# Nanobody mutations against a Novosphingobium sigma factor domain protein

The target is the RNA polymerase sigma factor 70 region 4 type 2 domain-containing protein from Novosphingobium.

Target sequence: MSRQPSRRALLRAERRGLSRMTPFQREVFLTLRIETVSYAELARHHGVGVGEIETAFTQALLILMRCVREREPWWRRLWPW

Starting nanobody, numbered sequentially along the chain: QVKLEESGGGLVQAGGSLRLSCAASGSLSSISAMGWFRQAPGKEREFVADIYSLLRKKYYADSVKGRFTIYRDNYKNTVYLQMNSLKPEDTAVYYCNAYDIVKDYDYWGQGTQVTVSS

Predicted starting complex, target first:
């Protein structure tokens, strides 16, 4: 029995979020969340402006924050029986 | 496609400190969590600590809370475990773990031995 159910729930929410993103949002999110690739580098790679990278990342983060707040309540987690 | 290289293990007296390092290489964009598990002889592998790429949220096992600190150097793709106030019961092989969120798959290092003598 896990004593940290939020640990697994956070990863599940991230996977739900990835499934709701466009392919571009997903690639931008996965790359930039590591914080070792600059927005400018990624913009050049995709042949777009930096503003388009910023918009995609922001939209991806909003999708994920919504998924984190949704947390799938497990019936057993809410009631110990 | 992901390789994990652990270092920093060794022999230390009770009350001492060690810092473990795990350098990750390869295709890392899908890695959503990195951390440490440990296994003592005759026991099951147990969770110690991890750090998530999202929100940089950290989690610790109750047995190490307040004594161990996990942190990440994003530029080196390296995760560290600072282990303070070590006890003989911390003796184990420590394994680095990286979770690939796209593949739903765990990568493991080969382990580094930590031995705490009284």
């Amino acid at each position: 029995m896990s004593r940290q159910p939020s640990r697994r729930a956070l990863l599940r929410a991230e996977r739900r979020g990835l499934s709701r993103m466009t392919p571009f949002q997903r690639e931008v999110f996965l790359t930039l969340r590591i914080e070792t690739v600059s927005y400018a580098e990624l913009a050049r790679h995709h042949g777009v402006g930096v503003g388009e990278i910023e918009t995609a990342f922001t939209q991806a983060l909003l999708i994920l924050m919504r998924c984190v707040r949704e947390r799938e309540p497990w019936w057993r987690r809410l009631w110990p029986w | 496609q992901v390789k994990l290289e652990e270092s920093g293990g060794g022999l230390v007296q009770a009350g001492g400190s060690l810092r473990l390092s795990c350098a990750a290489s390869g295709s890392l964009s899908s890695i959503s969590a990195m951390g440490w598990f440990r296994q003592a002889p005759g026991k099951e592998r147990e969770f110690v600590a991890d750090i998530y790429s999202l929100l940089r949220k950290k989690y610790y096992a109750d047995s190490v809370k307040g004594r161990f600190t996990i942190y990440r150097d994003n530029y080196k793709n390296t995760v560290y475990l600072q282990m303070n106030s070590l006890k003989p019961e911390d003796t184990a092989v420590y394994y680095c773990n990286a979770y690939d969120i796209v593949k739903d798959y765990d990568y493991w290092g080969q382990g580094t031995q930590v031995t705490v003598s009284s």

All structures and binding changes described here are computed predictions, not experimental observations.

## Asp50Tyr

The starting nanobody serves as the template, the best design so far. Its Asp50, in CDR2, forms a salt bridge with the target's Arg7. What happens with tyrosine there?

Result: The mutation is predicted to be very harmful, leaving no reliable binding pose. Tyrosine removes the charge pairing and adds bulk, and either could be responsible.

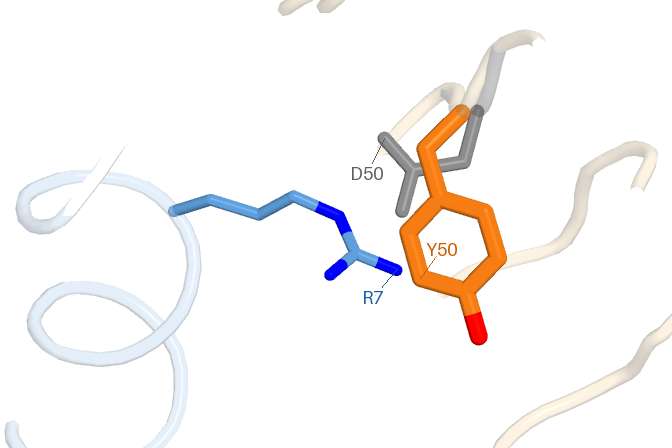
Asp50Tyr laid onto the template's pose beside target Arg7, with the old side chain gray, the new one orange and target residues blue. Here and below, any dashes link polar atoms that lie close in one sampled model; a bond that most other predictions lack is treated as absent in the text.

## Leu55Glu

Leu55 in CDR2 has no consistent contact with the target. How does glutamate fare in its place?

Result: The mutant ranks far lower and cannot be placed with confidence. No lost contact explains this, though a charge may be unwelcome beside the hydrophobic contacts of neighboring Leu54.

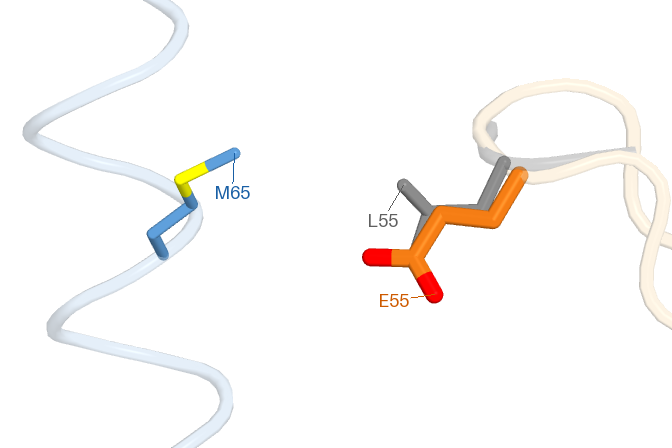
Leu55Glu, shown with target Met65.

## Leu54Ile

Leu54 in CDR2 rests against the target's Phe29 and Leu64. What does its isomer isoleucine do?

Result: This small change is predicted to be very harmful, and the pose becomes uncertain. Isoleucine is similarly hydrophobic but branches closer to the backbone, so shape is the likely problem.

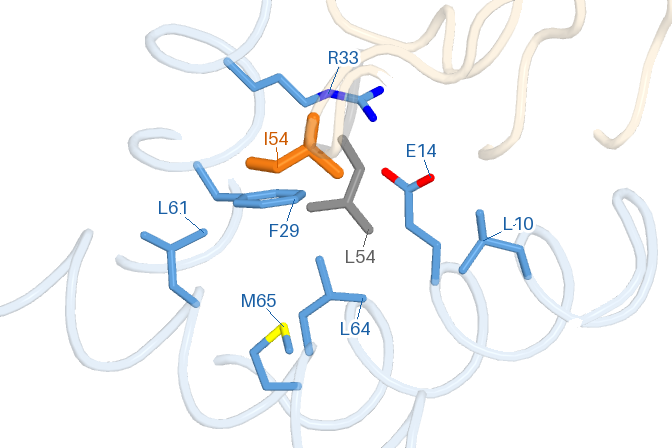
Leu54Ile among target residues including Phe29, Leu61 and Leu64.

## Ala33Thr

Ala33 in CDR1 only grazes the target's Leu11. What is the effect of the larger threonine?

Result: The mutant ranks higher and becomes the template. Thr33 now sits against Leu11, probably filling space that alanine leaves open. The binder's Tyr52 trades its contacts with target Arg7 for packing and a hydrogen bond with Glu14, while Leu54 leaves target Phe29 and meets Leu61.

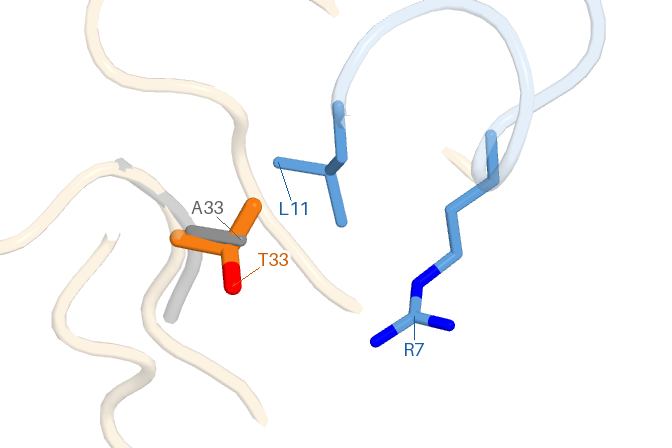
Ala33Thr with target Arg7 and Leu11.

## Arg56Leu

Arg56 in CDR2 forms a salt bridge with Glu35 in a target loop. How does an uncharged leucine compare?

Result: In this template, the mutation is predicted to be very harmful. Leu56 finds no lasting partner, and the binder's Ile31 loses its backbone hydrogen bond to target Arg33, although Leu54 regains target Phe29. In this pose, leucine apparently offers nothing to replace the salt bridge.

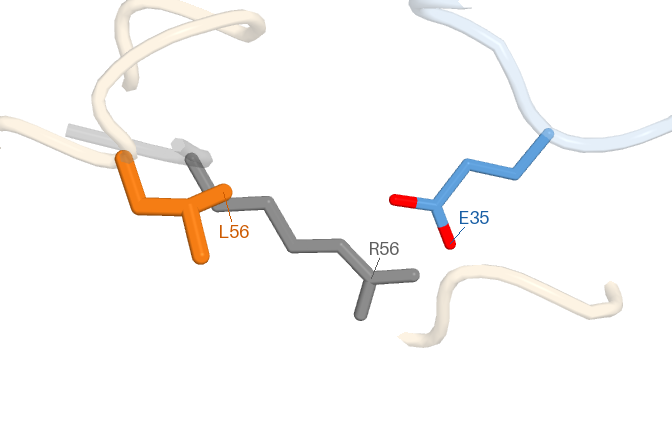
Arg56Leu beside target Glu35.

## Thr33Val + Tyr99Phe + Asp104Leu

Thr33 and CDR3's Tyr99 both touch target Leu11. Tyr99 also hydrogen-bonds to target Arg15, with which Asp104 forms a salt bridge. What if all three become nonpolar?

Result: The mutant ranks far lower, with no dependable pose. Neither phenylalanine nor leucine can keep the polar bonds to Arg15, a plausible cause, but the mutations cannot be judged separately.

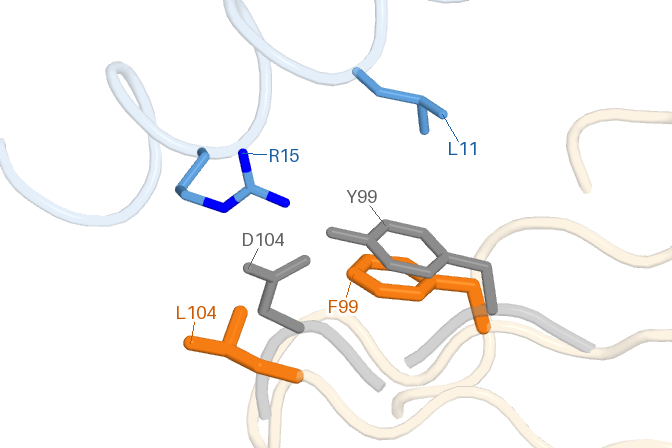
Asp104Leu and Tyr99Phe laid onto the template's pose, with target Leu11 and Arg15.

## Leu28Val + Ile31Asp + Leu54Tyr

In CDR1, Leu28 brushes target Ile34, and Ile31 makes a backbone hydrogen bond to target Arg33. Leu54 touches target Leu61. How do these three mutations work together?

Result: The combination is predicted to be harmful, and the nanobody binds in a different pose. Asp31 forms a salt bridge with target Arg15, Tyr54 lies against target Leu18 and Leu30, and Val28 has no regular partner. The new contacts seem not to repay the loss of the old arrangement.

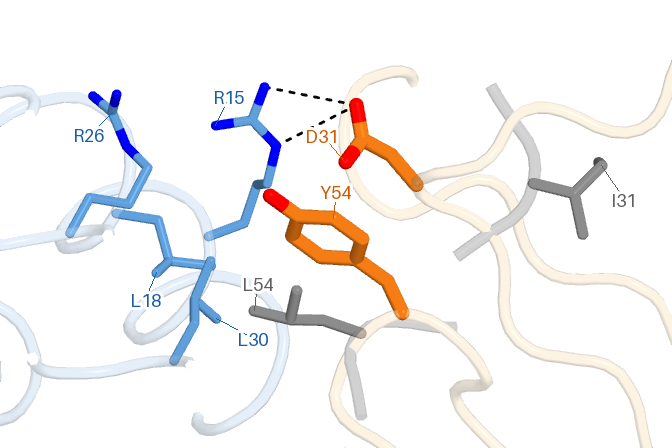
Leu54Tyr and Ile31Asp, with the old binder laid onto the new pose, near target Arg15, Leu18, Arg26 and Leu30.

## Ser53Trp + Arg56His + Tyr59Gln

Ser53 lightly touches target Arg33 and Ile34, and Arg56 pairs with target Glu35. Tyr59 covers the target's Ser6, Arg7 and Leu10 and hydrogen-bonds to the backbone of Pro5. What follows from changing all three?

Result: No trustworthy pose emerges, and the mutant ranks far lower. Tryptophan may crowd its site, histidine is a weak partner for glutamate, and glutamine lacks a ring for packing. Any of these could contribute.

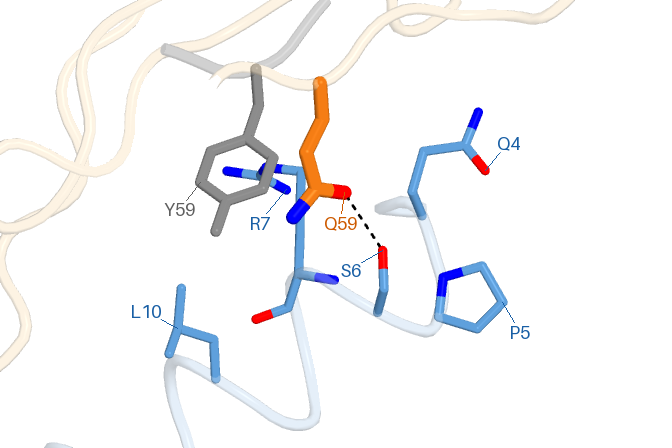
Tyr59Gln beside the target stretch from Gln4 to Arg7, and Leu10.

## Tyr52Gly

Tyr52 in CDR2 lies against the target's Leu10, Leu11 and Glu14, and hydrogen-bonds to Glu14. What happens without its side chain?

Result: Removing it is predicted to be very harmful. Gly52 makes no stable contact, and the pose shifts. Leu54 gains contacts, but the binder's Ser29 and Ile31 lose hydrogen bonds to target Arg33, and Ser32 loses one to target Glu14. Position 52 probably needs a side chain that engages this helix.

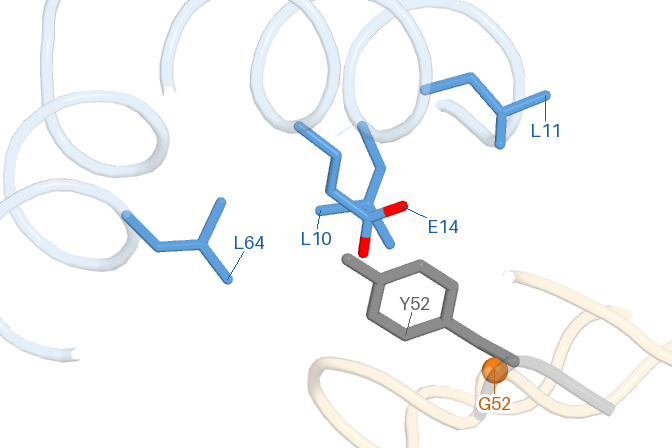
Tyr52Gly with target Leu10, Leu11, Glu14 and Leu64.

## Thr33Ile + Tyr52Lys + Tyr99Glu

Thr33, Tyr52 and Tyr99 all touch target Leu11, and the tyrosines hydrogen-bond to target Glu14 and Arg15 respectively. How does a larger residue at 33 fare alongside charges at 52 and 99?

Result: This mutant ranks far lower and has no clear pose. The new charges look complementary to Glu14 and Arg15, but removing both rings while enlarging position 33 may disrupt the fit around Leu11.

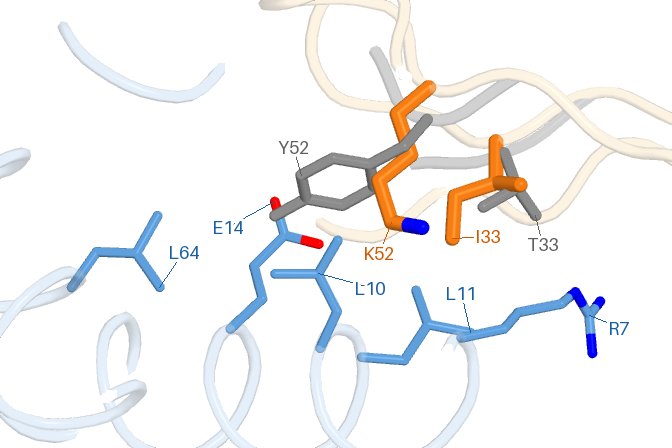
Tyr52Lys and Thr33Ile laid onto the template's pose, near target Arg7, Leu10, Leu11 and Glu14.

## Ile31Leu + Tyr52Gln + Ser53Asp

Ile31 bonds through its backbone to target Arg33, Tyr52 contacts target Leu10, Leu11 and Glu14, and Ser53 skims target Arg33 and Ile34. What do these substitutions bring?

Result: Together they are predicted to be harmful. Leu31 keeps the backbone bond, as expected of a contact that uses no side chain. Gln52 retains both leucines and bonds to the backbone of target Arg7, but loses Glu14. Asp53 forms no salt bridge with Arg33, and the binder's Ser32 loses its bond to that arginine. The lost hydrogen bonds may outweigh the gains.

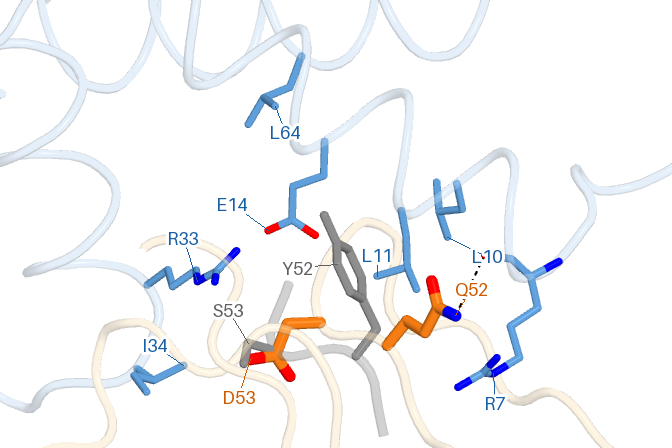
Tyr52Gln and Ser53Asp near target Arg7, Leu10, Leu11, Glu14 and Arg33.

## Arg56Leu + Ile101Val

Arg56 pairs with target Glu35, while Ile101 in CDR3 nestles among target Leu11, Glu14, Arg15 and Leu18. How does leucine at 56 behave when 101 is shortened too?

Result: The pair ranks far lower. Leu56 again has no partner. Val101 gains a backbone hydrogen bond to Arg15 but loses Leu11, and the binder's Tyr99 and Asp104 lose their polar bonds to Arg15. Arg56Leu alone ranks far lower in this template, so valine's share is unclear.

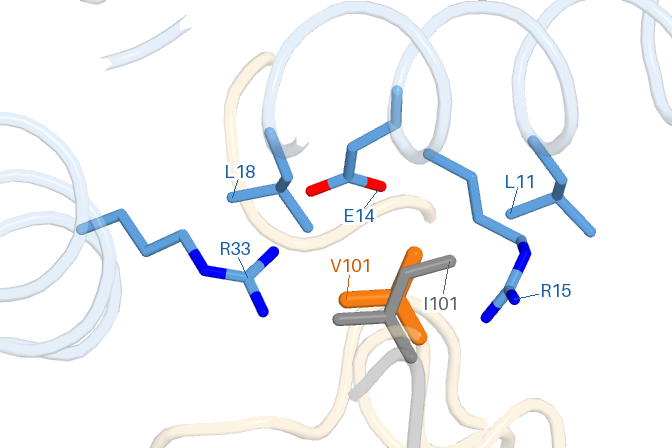
Ile101Val with target Leu11, Glu14, Arg15, Leu18 and Arg33.

## Leu54Lys + Lys57Ile

In CDR2, Leu54 touches target Leu61 and Lys57 touches target Gln4. What comes of moving the positive charge from 57 to 54?

Result: The change is predicted to be harmful. Lys54 lies along target Phe29 and hydrogen-bonds to the backbones of Phe29 and Leu32, while Ile57 keeps Gln4 and adds target Leu10. However, the binder's Ser29 loses its bond to target Arg33, and Thr33 leaves target Leu11. These losses, or the cost of burying a charge, may account for it.

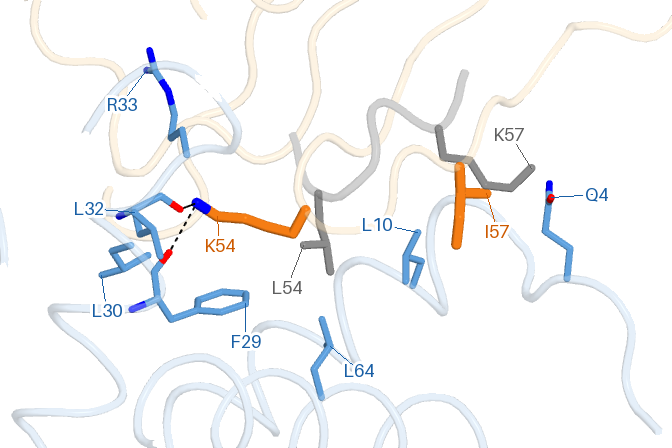
Leu54Lys and Lys57Ile near target Gln4, Leu10, Phe29 and Leu32.

## Ser32His + Ser53Thr + Tyr59Ile

Ser32 in CDR1 hydrogen-bonds to target Glu14 and Arg33, Ser53 grazes target Arg33 and Ile34, and Tyr59 spans target Pro5 to Arg7 and Leu10. What if both serines grow and the tyrosine loses its ring?

Result: The ranking is far lower, and the pose is unresolved. Histidine may not fit where serine bridges two charged residues, and isoleucine cannot copy tyrosine's hydrogen bond. No single cause is isolated.

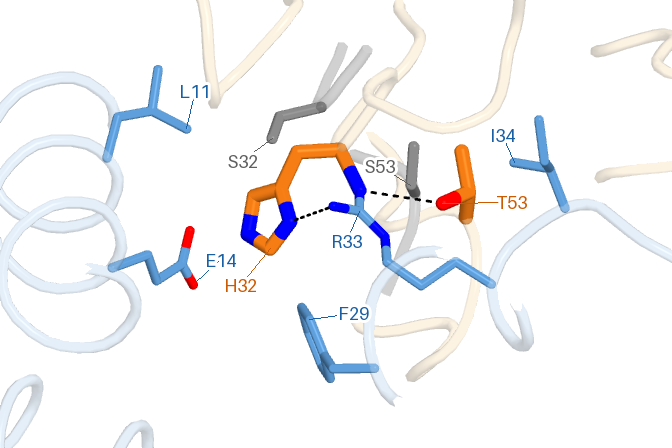
Ser32His and Ser53Thr near target Glu14, Arg33 and Ile34.

## Ser53Gly + Asp104Leu

Ser53 makes only faint contact with target Arg33 and Ile34, whereas Asp104 forms a salt bridge with target Arg15. How do glycine and leucine compare?

Result: They are predicted to be very harmful together. Gly53 drops out of contact, and Leu104 touches Arg15 without pairing with its charge. The binder's Tyr99 also loses its hydrogen bond to Arg15. Leaving that arginine without these partners is a likely cost, though glycine may also loosen CDR2.

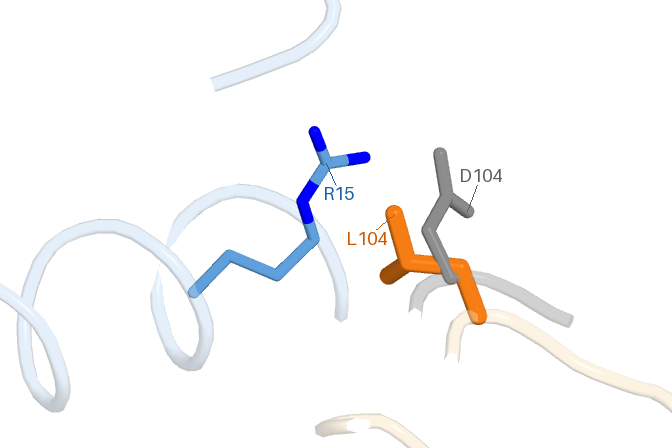
Asp104Leu beside target Arg15.

## Tyr52Asp + Lys58Ile

Tyr52 contacts target Leu10, Leu11 and Glu14, while Lys58 in CDR2 has no regular partner. What happens with an acid at 52 and isoleucine at 58?

Result: The mutant ranks higher and takes over as the template. The pose shifts, and Asp52 forms a salt bridge with target Arg7, despite lying near the like-charged Glu14. Ile58 stays out of contact. Framework Phe37 reaches target Arg3 and Ser53 bonds to target Arg33, while Ser32 loses both hydrogen bonds and Thr33 leaves Leu11. The new salt bridge plausibly helps, but neither mutation is tested alone.

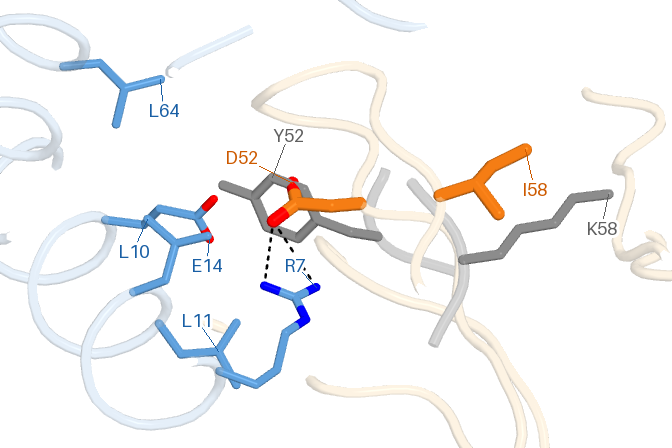
Tyr52Asp and Lys58Ile, with target Arg7, Leu10, Leu11 and Glu14.

## Ser29Arg + Arg56Leu + Tyr105Arg

Ser29 in CDR1 makes a backbone hydrogen bond to target Arg33. Arg56 now bonds to the backbone of Arg33 as well as pairing with target Glu35, and Tyr105 in CDR3 has no lasting contact. What is the effect of changing all three?

Result: The set is predicted to be helpful and is carried forward as the template. Arg29 lies against Glu35, Leu56 rests on Arg33, and Arg105 has no partner. Leu54 gains a backbone bond to Arg33 and touches target Ile34, while Ile31 and Ser53 lose their bonds to Arg33. Leucine at 56 may be acceptable now because the shifted pose gives it a surface to touch and Arg29 attends to Glu35, though the credit cannot be divided.

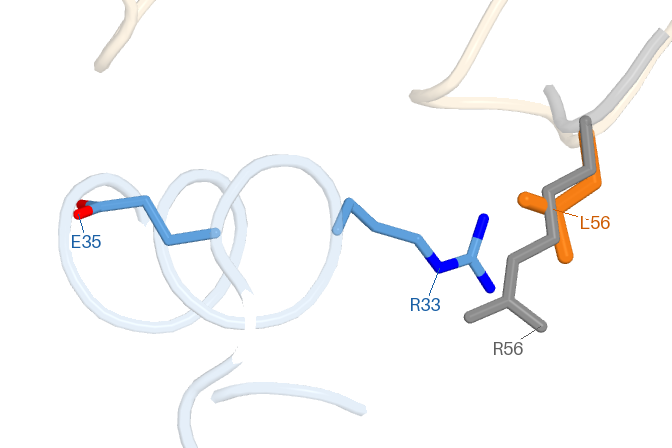
Arg56Leu with target Arg33 and Glu35.

## Asp50Pro + Asp104Ile

Asp50 now forms salt bridges with both Arg3 and Arg7 of the target, and Asp104 lies against target Arg15. What if both acids become nonpolar?

Result: The mutant ranks far lower, without a credible pose. Proline gives up both salt bridges and may distort the backbone. This agrees with Asp50Tyr, although Asp104Ile may add to the damage.

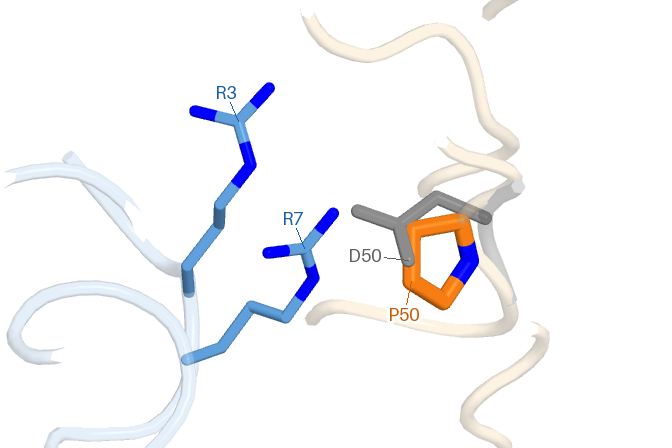
Asp50Pro laid onto the template's pose, with target Arg3 and Arg7.

## Leu28Ile + Leu56Ile + Ile101Val

Leu28 brushes target Ile34, and Leu56 rests on target Arg33. Ile101 touches target Arg15 and Leu18, with a backbone bond to Arg15. How do three conservative changes fare?

Result: The trio is predicted to be very harmful. Ile28 settles against Ile34, and Val101 keeps its predecessor's contacts and adds target Glu14, but Ile56 loses Arg33. The binder's Thr33 loses a hydrogen bond to target Arg7, and Phe37 leaves target Ser2 and Arg3. Small shape changes may unseat distant contacts, though these losses do not clearly explain so large a drop.

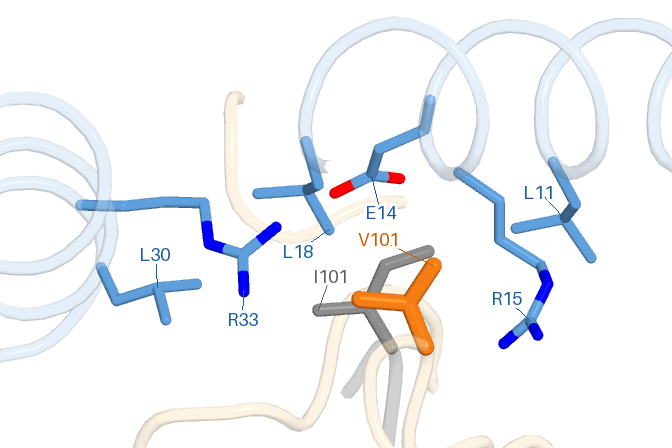
Ile101Val among target residues including Glu14, Arg15 and Leu18.

## The final design

The best design carries Ser29Arg + Ala33Thr + Tyr52Asp + Arg56Leu + Lys58Ile + Tyr105Arg. It ranks far higher than the starting nanobody, and its interface is predicted with confidence.

Final sequence: QVKLEESGGGLVQAGGSLRLSCAASGSLRSISTMGWFRQAPGKEREFVADIDSLLLKIYYADSVKGRFTIYRDNYKNTVYLQMNSLKPEDTAVYYCNAYDIVKDRDYWGQGTQVTVSS

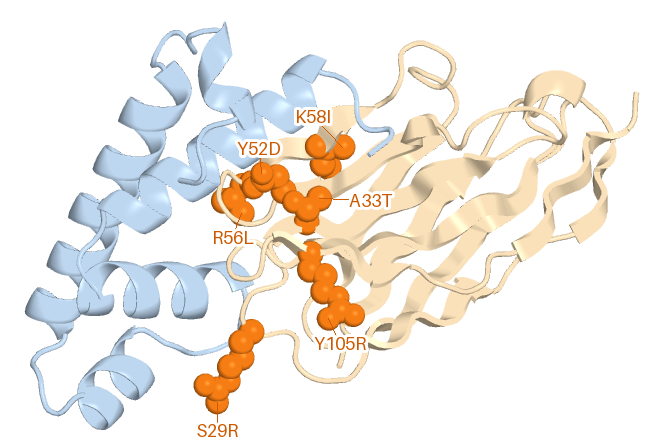
The whole final complex, with the target pale blue, the binder pale orange and side chains that differ from the start as orange spheres.

## What does this target want from a binder?

The predictions favor acidic side chains facing the target's N-terminal arginines. The binder's Asp50 pairs with target Arg3 and Arg7, Asp52 with Arg7, and Asp106 with Arg3. Thr33 and Asn97 add hydrogen bonds to Arg7 and Arg3 respectively. Aromatic residues surround these pairs, with Phe37 and Phe47 against the target's N-terminus and Tyr59 against its Arg7 and Leu10.

They also favor leucines in CDR2. Leu54 meets target Glu14, Phe29 and Ile34, Leu55 meets target Leu10, Glu14 and Leu64, and Leu56 meets target Arg33. Leucine at 56 is favored only in the later design, where Arg29 lies beside target Glu35. In CDR3, the preferred residues are Tyr99 against target Leu11, Ile101 against target Arg15 and Leu18, and Asp104 beside Arg15.

The clearest things to avoid, each predicted to be very harmful alone, are tyrosine at 50, glycine at 52, isoleucine at 54, glutamate at 55, and leucine at 56 in the earlier pose. Mutants with a nonpolar residue at 104, valine at 101, or replacements for Ser53, Tyr59 or Tyr99 also rank lower, but always carry other mutations, so those warnings are less certain.